The target was the C-terminal domain-containing protein of the Tdi1 type VI secretion immunity family, from Streptococcus.

Target sequence: MFNSFLEFFGSENKGYVKRSEDIYLDFIMNYSKESFGSGLFRVVDSNNLESFKGLVQSCFSELSDDIRVIGFDWLGRIFVSSDTSDSKIYMCDAGSHEILEIPLGIKEFLNNEIPEYPDELFALDFYKEYISQGGISPSYDQCIGYKVPLFLGGLDDLSNIEQIDFDVFWTLMTQLW

Starting design, a 63-residue minibinder: LSARFRRLAGDEVPELIAVVEEGDDVHYYFRIGDRNKRLTRAADGRQSVAKLAEFPDLPPLER

The target's site included a strand running from His97 to Ile102, neighbouring helical Glu113 and loop Tyr117, and a largely nonpolar patch of Val148, Pro149, Phe151, Leu152, Leu176 and Trp177. All structures and effects on binding here were computed, so they are presumably reasonable guesses rather than measurements.

In trial 1, the predicted change in binding for Glu12→Phe was essentially none. Both side chains only grazed the target's Trp177 from a binder loop, so the ring apparently found little to cover. The starting design remained the incumbent, the best so far and the base for further mutations.

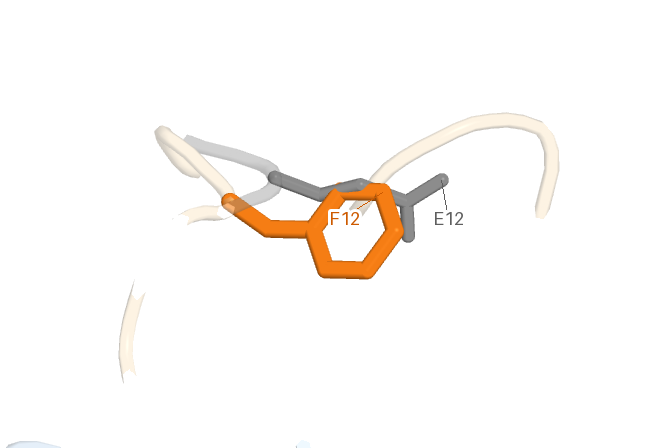
Glu12→Phe, with the old side chain gray and the new one orange; target residues, blue in other close-ups, are too distant to be drawn. Here and below, any dashes link polar atoms that lie close in one sampled model; the description keeps to bonds found in a majority of the models.

In trial 2, Arg35→Gln was expected to leave the complex about as strong, and was not kept. Arginine had hydrogen-bonded from the binder's fourth strand to the backbone of target Trp177. The shorter glutamine made no steady contact, suggesting that this bond contributed little.

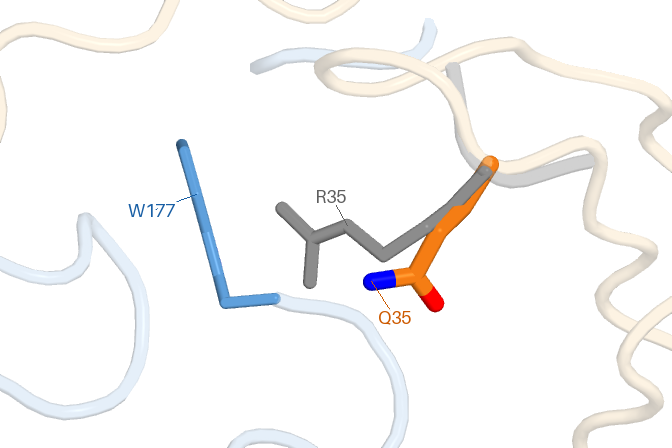
Arg35→Gln beside target Trp177.

With Leu1→Val in trial 3, engagement would likely be preserved. The binder's terminal leucine had rested against target Tyr117 with a backbone hydrogen bond, whereas valine lay against target Leu104. The exchange looked even, and the incumbent stood.

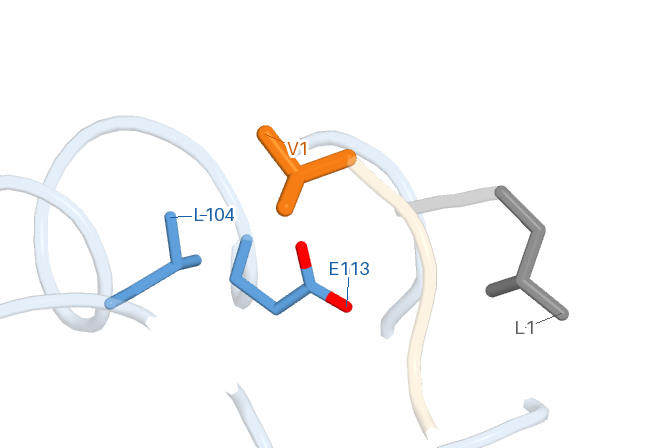
Leu1→Val near target Leu104 and Glu113, with the old binder overlaid on the new pose.

The Leu39→Ile change of trial 4 was predicted to hurt binding and was dropped. From the fourth strand, leucine had nestled against target Pro149, Leu152 and Leu176; isoleucine only brushed the leucines. Branching closer to the backbone probably suited this patch less well. Elsewhere, binder Ile32 gained target Leu176, while binder Ala9 lost target Phe60.

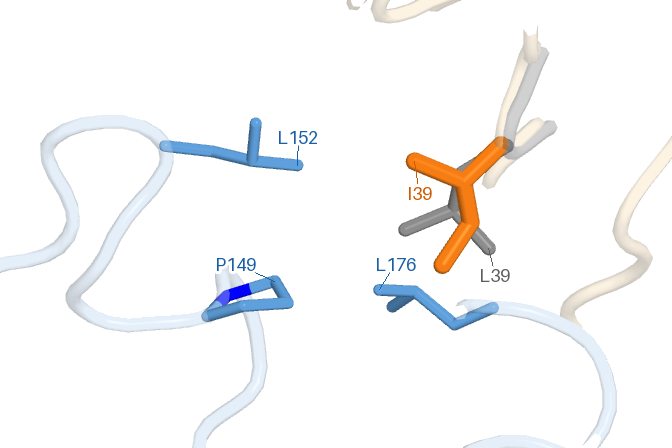
Leu39→Ile with target Pro149, Leu152 and Leu176.

Trial 5, Ile32→Met with Leu39→Phe, was likely on par with the incumbent, which stayed. Methionine retained the contact with target Trp177, and phenylalanine covered target Pro149, Leu152 and Leu176 as leucine had. Position 39 thus seemed to have room for a ring.

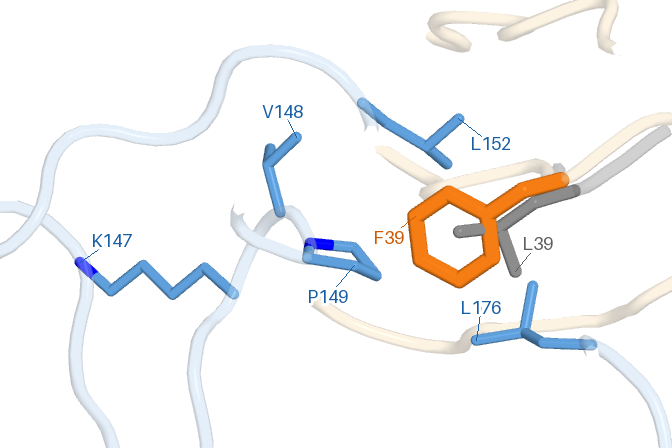
Leu39→Phe with target Pro149, Leu152 and Leu176.

For Phe5→Tyr in trial 6, the predicted change in binding was an increase, making this the new incumbent. Phenylalanine in the binder's opening loop had leaned on target Leu100. Tyrosine instead met target Ile102, Glu113 and Leu121 and hydrogen-bonded to Glu113. Its hydroxyl plausibly anchored the ring where nonpolar surface bordered a carboxylate. Binder Arg7 took up target Leu100, and binder Ala9 lost target Phe60.

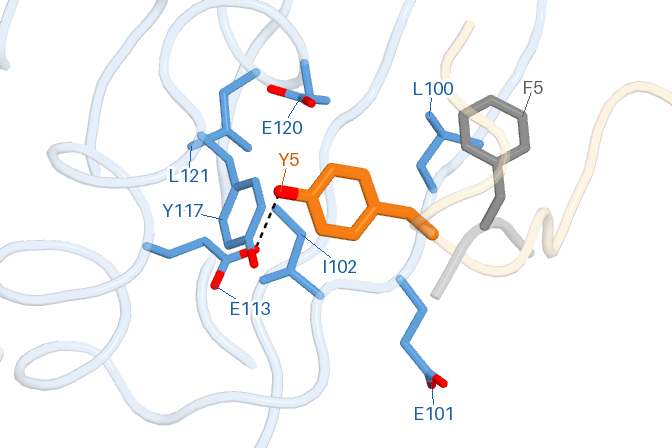
Phe5→Tyr among target Leu100, Ile102, Glu113 and Leu121.

In trial 7, Tyr5→Gln with Gly10→Asn was expected to leave binding much the same, and was not adopted. Glutamine gave up tyrosine's contacts but lay on target Leu100 and hydrogen-bonded to target Glu98, perhaps in compensation. Asparagine lost glycine's backbone bond to target His97, and binder Arg4, Arg7 and Leu8 also shed contacts. These losses did not readily explain the tie.

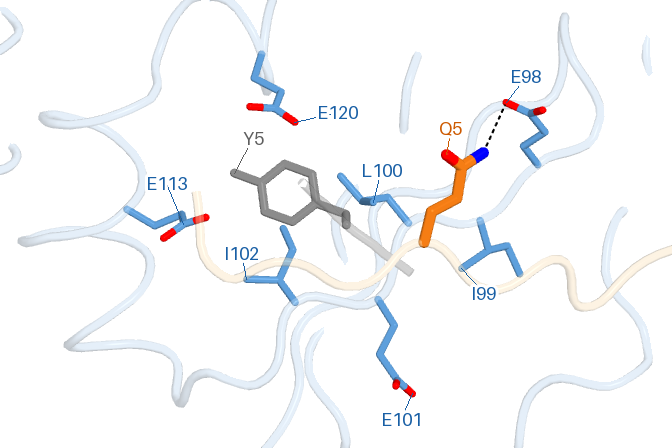
Tyr5→Gln near target Glu98, Leu100, Ile102 and Glu113.

Given Arg4→Lys and Leu16→Pro in trial 8, the binder would likely engage the target as before, so the incumbent held. Lysine kept the salt bridge to target Glu113 and the packing against target Tyr117, though not the hydrogen bond to it. Positive charge may have been the feature that mattered. Proline, in the second strand, weakened the contact with target Leu152, and binder Leu39 slipped off target Leu152 and Leu176 without evident cost.

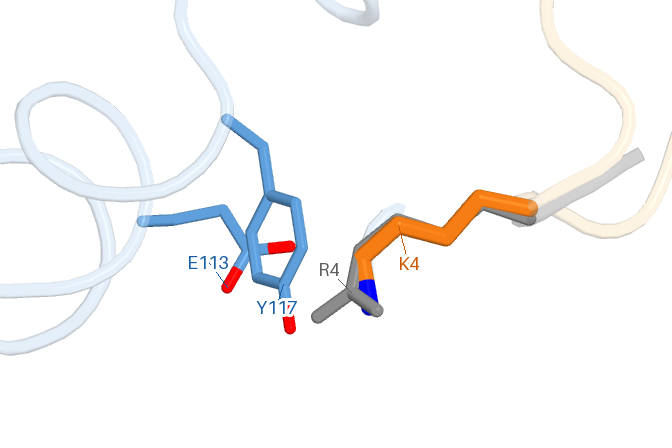
Arg4→Lys with target Glu113 and Tyr117.

The Leu1→Ala and Ala9→Lys pair in trial 9 was modelled as neutral for binding and was set aside. Position 1, by then without a steady contact, only skimmed target Glu98. Alanine 9 had touched target Ile99; lysine added a backbone bond to it, reached target Phe60 and His97, and formed a salt bridge with target Glu62. Losing binder Gly10's backbone bond to His97 may have offset these additions.

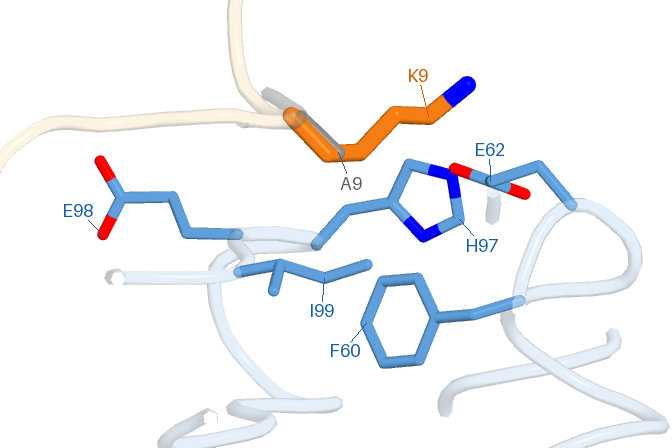
Ala9→Lys with target Phe60, Glu62, His97 and Ile99.

Trial 10, Leu8→Asn with Gly10→Ala, gave a likely better binder and became the incumbent. In the first strand, asparagine surrendered leucine's packing against target Tyr90, Ile99 and Glu101 but retained the backbone bond to Ile99. Alanine kept the backbone bond to target His97, and its methyl group reached target Trp177. Binder Arg6 gained target Glu101, and binder Ala9 shifted from target Ile99 to Glu98. Preserved strand pairing plus a small nonpolar contact could explain the gain, but neither mutation was tried alone.

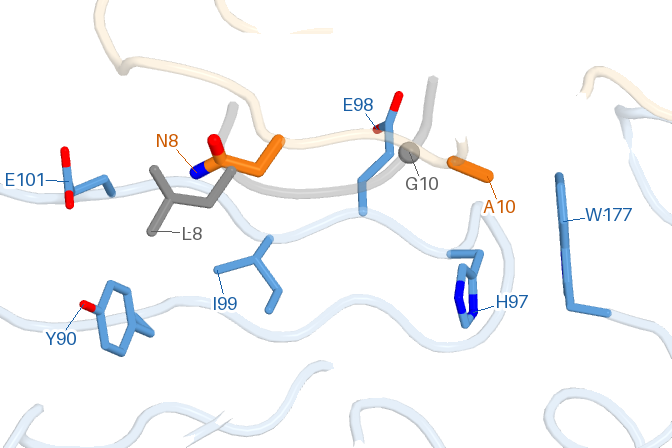
Leu8→Asn and Gly10→Ala with target Tyr90, His97, Ile99 and Trp177.

For Ser2→Pro with Tyr28→Trp in trial 11, computed binding increased, and both were carried forward. Serine had no steady partner in the incumbent, whereas proline settled against target Tyr117. Tryptophan, in the third strand, covered target Val148 and Leu152 as tyrosine had. Binder Arg4 moved from target Tyr117 to Pro103, binder Leu1 gained target Leu100, and binder Arg6 lost packing on target Glu101. A stiffer loop, a broader ring or both may have been responsible.

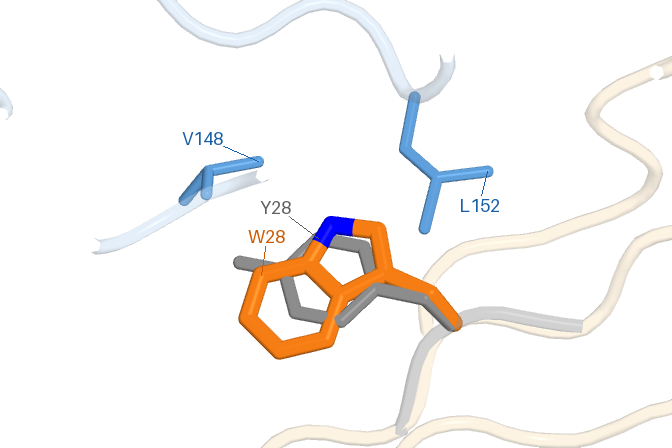
Tyr28→Trp against target Val148 and Leu152.

In trial 12, Phe30→Met with Val49→Ile was expected to leave the complex's strength roughly unchanged, and was not retained. Methionine held target Leu152 and Leu176 but lost Phe151. In the fifth strand, isoleucine added target Leu172 to valine's Gln175 and Leu176. Binder Ile32 and Leu39 also lost or swapped partners, suggesting a patch that tolerated some repacking.

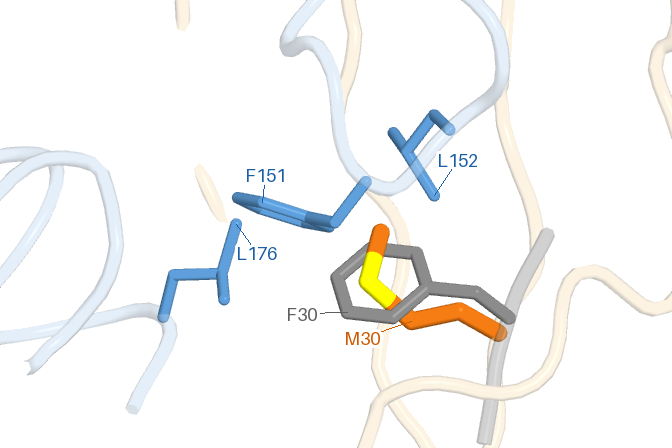
Phe30→Met with target Phe151, Leu152 and Leu176.

With Pro2→Arg and Pro14→Ile in trial 13, engagement would likely be severely impaired, and the pair was rejected. Arginine stayed on target Tyr117 and formed a salt bridge to target Glu113, but binder Arg4 lost its own bridge and its contact with target Pro103. Binder Leu1 also left target Leu100. Isoleucine still touched target Phe151 and Trp177. Removing the prolines may have loosened their loops, since contacts alone hardly accounted for so large a drop.

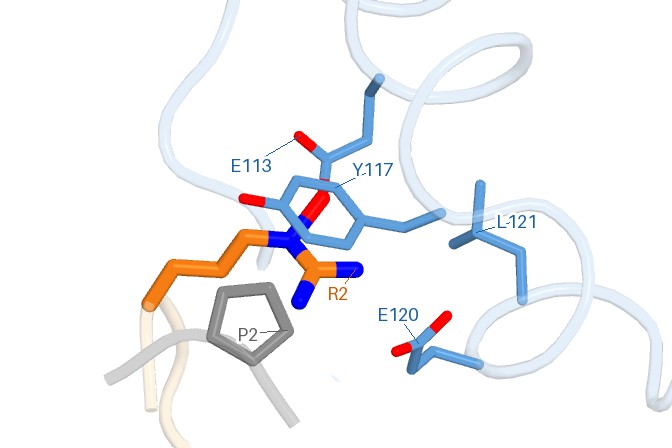
Pro2→Arg near target Glu113 and Tyr117.

The Pro14→His and Lys37→Asp combination in trial 14 was predicted to hurt binding greatly and was discarded. Proline had sat against target Phe151 and Trp177, and lysine had hydrogen-bonded to the backbone of target Gln175 and Leu176. The variant could not be placed reliably, leaving its contacts unknown. Aspartate cannot donate such bonds, and Pro14 had again been removed, so either mutation might have been at fault.

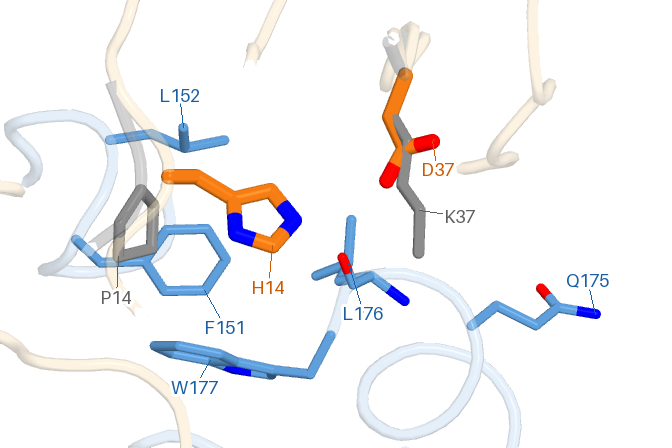
Pro14→His and Lys37→Asp near target Phe151, Gln175, Leu176 and Trp177, with the variant overlaid on the earlier pose.

Trial 15, Arg4→Ile with Arg7→Tyr, gave a likely poorer binder than the incumbent, which stayed. Isoleucine kept target Pro103 but could not form the salt bridge to target Glu113. Tyrosine lay on target Leu100 in place of arginine's contact with Glu98. Removing positive charge beside these glutamates was a plausible cause.

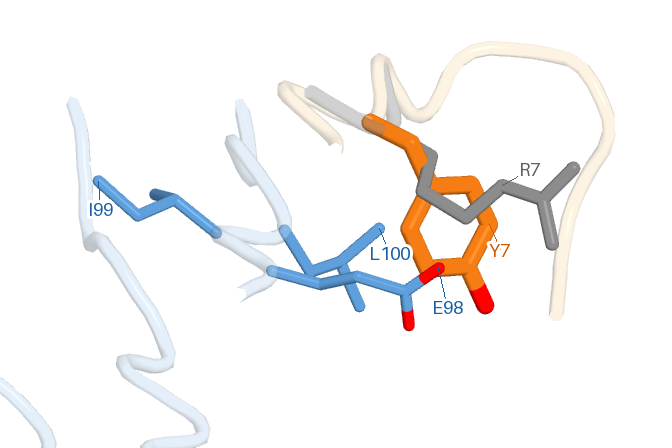
Arg7→Tyr with target Glu98, Ile99 and Leu100.

For Arg4→Glu with Glu12→Trp in trial 16, predicted binding decreased, and neither was kept. Glutamate still touched target Pro103 but replaced the salt bridge with a like charge near target Glu113. Tryptophan made firmer contact with target Trp177, and binder Tyr5 gained Pro103, apparently without making up the loss.

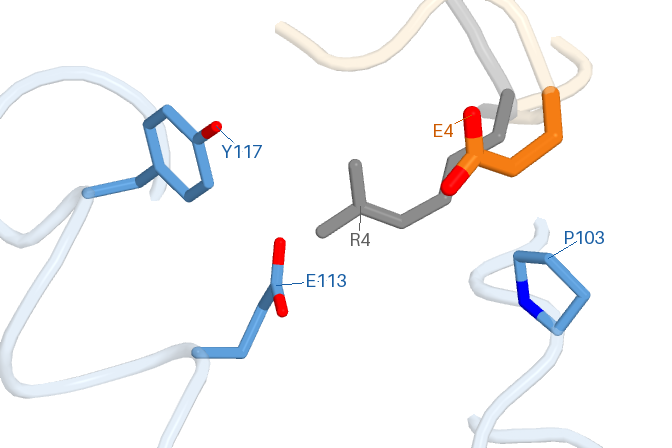
Arg4→Glu near target Pro103, Glu113 and Tyr117.

In trial 17, Arg4→Ile with Ala9→Ser was expected to weaken the complex, leaving the incumbent in place. Isoleucine lost target Pro103 and Glu113, only grazing Leu100 and Glu101. Serine lost target Glu98, and binder Leu1 came off Leu100. Every variant lacking positive charge at position 4 had fared worse, which implicated the salt bridge, although each carried another mutation.

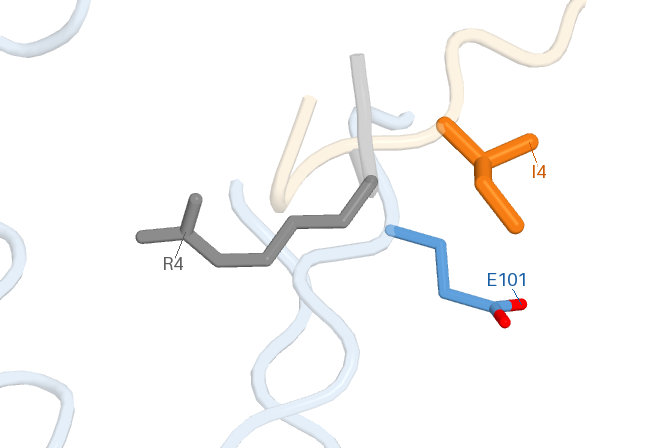
Arg4→Ile near target Glu101, with the old binder overlaid on the new pose.

With Tyr5→Ile in trial 18, engagement would likely be impaired, and tyrosine stayed. It had spanned target Leu100, Ile102, Glu113 and Leu121 and hydrogen-bonded to Glu113; isoleucine touched only Ile102. Unlike tyrosine or glutamine, it offered no side-chain hydrogen bond, and it probably lacked reach too.

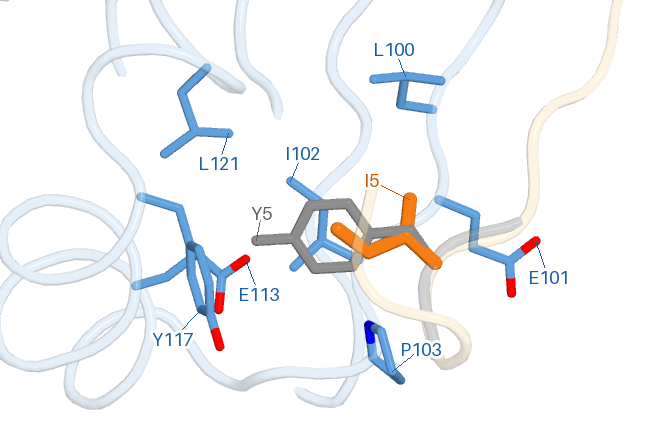
Tyr5→Ile among target Leu100, Ile102, Glu113 and Leu121.

The best design came from trial 11, carrying Ser2→Pro, Phe5→Tyr, Leu8→Asn, Gly10→Ala and Tyr28→Trp. It was predicted to bind far better than the start, with a confidently modelled interface.

Final sequence: LPARYRRNAADEVPELIAVVEEGDDVHWYFRIGDRNKRLTRAADGRQSVAKLAEFPDLPPLER

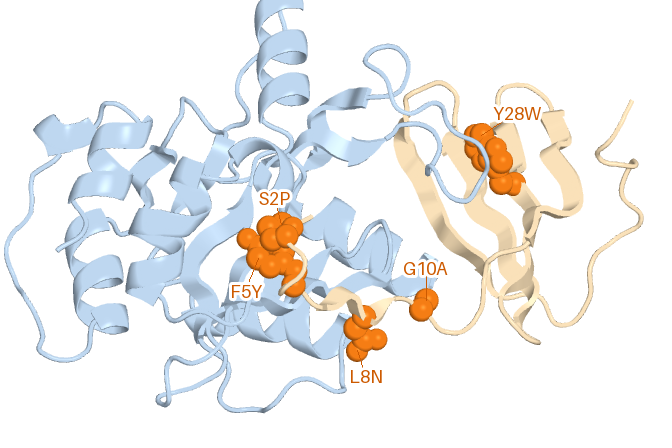
The final complex, with the target pale blue, the binder pale orange and side chains that differ from the start as orange spheres.

The predictions favored a binder whose residues 6, 8 and 10 paired through the backbone with target Glu101, Ile99 and His97. Near target Glu113, they favored arginine or lysine at position 4 and a long hydrogen-bonding side chain at 5, with tyrosine the only individually demonstrated gain. Pro2 against target Tyr117, Asn8, Ala10 against target Trp177, and Trp28 over target Val148 and Leu152 were favored as members of pairs.

On the target's nonpolar patch, the preferred arrangement retained binder Pro14, hydrophobic side chains at 30, 32 and 49, and leucine or phenylalanine at 39, with Lys37 bonding to the target backbone. Positions 1, 12 and 35 appeared permissive. The predictions argued against isoleucine at 5 or 39 and, less directly because the mutations came in pairs, against losing the positive charge at 4, replacing Pro14 or putting an acid at 37.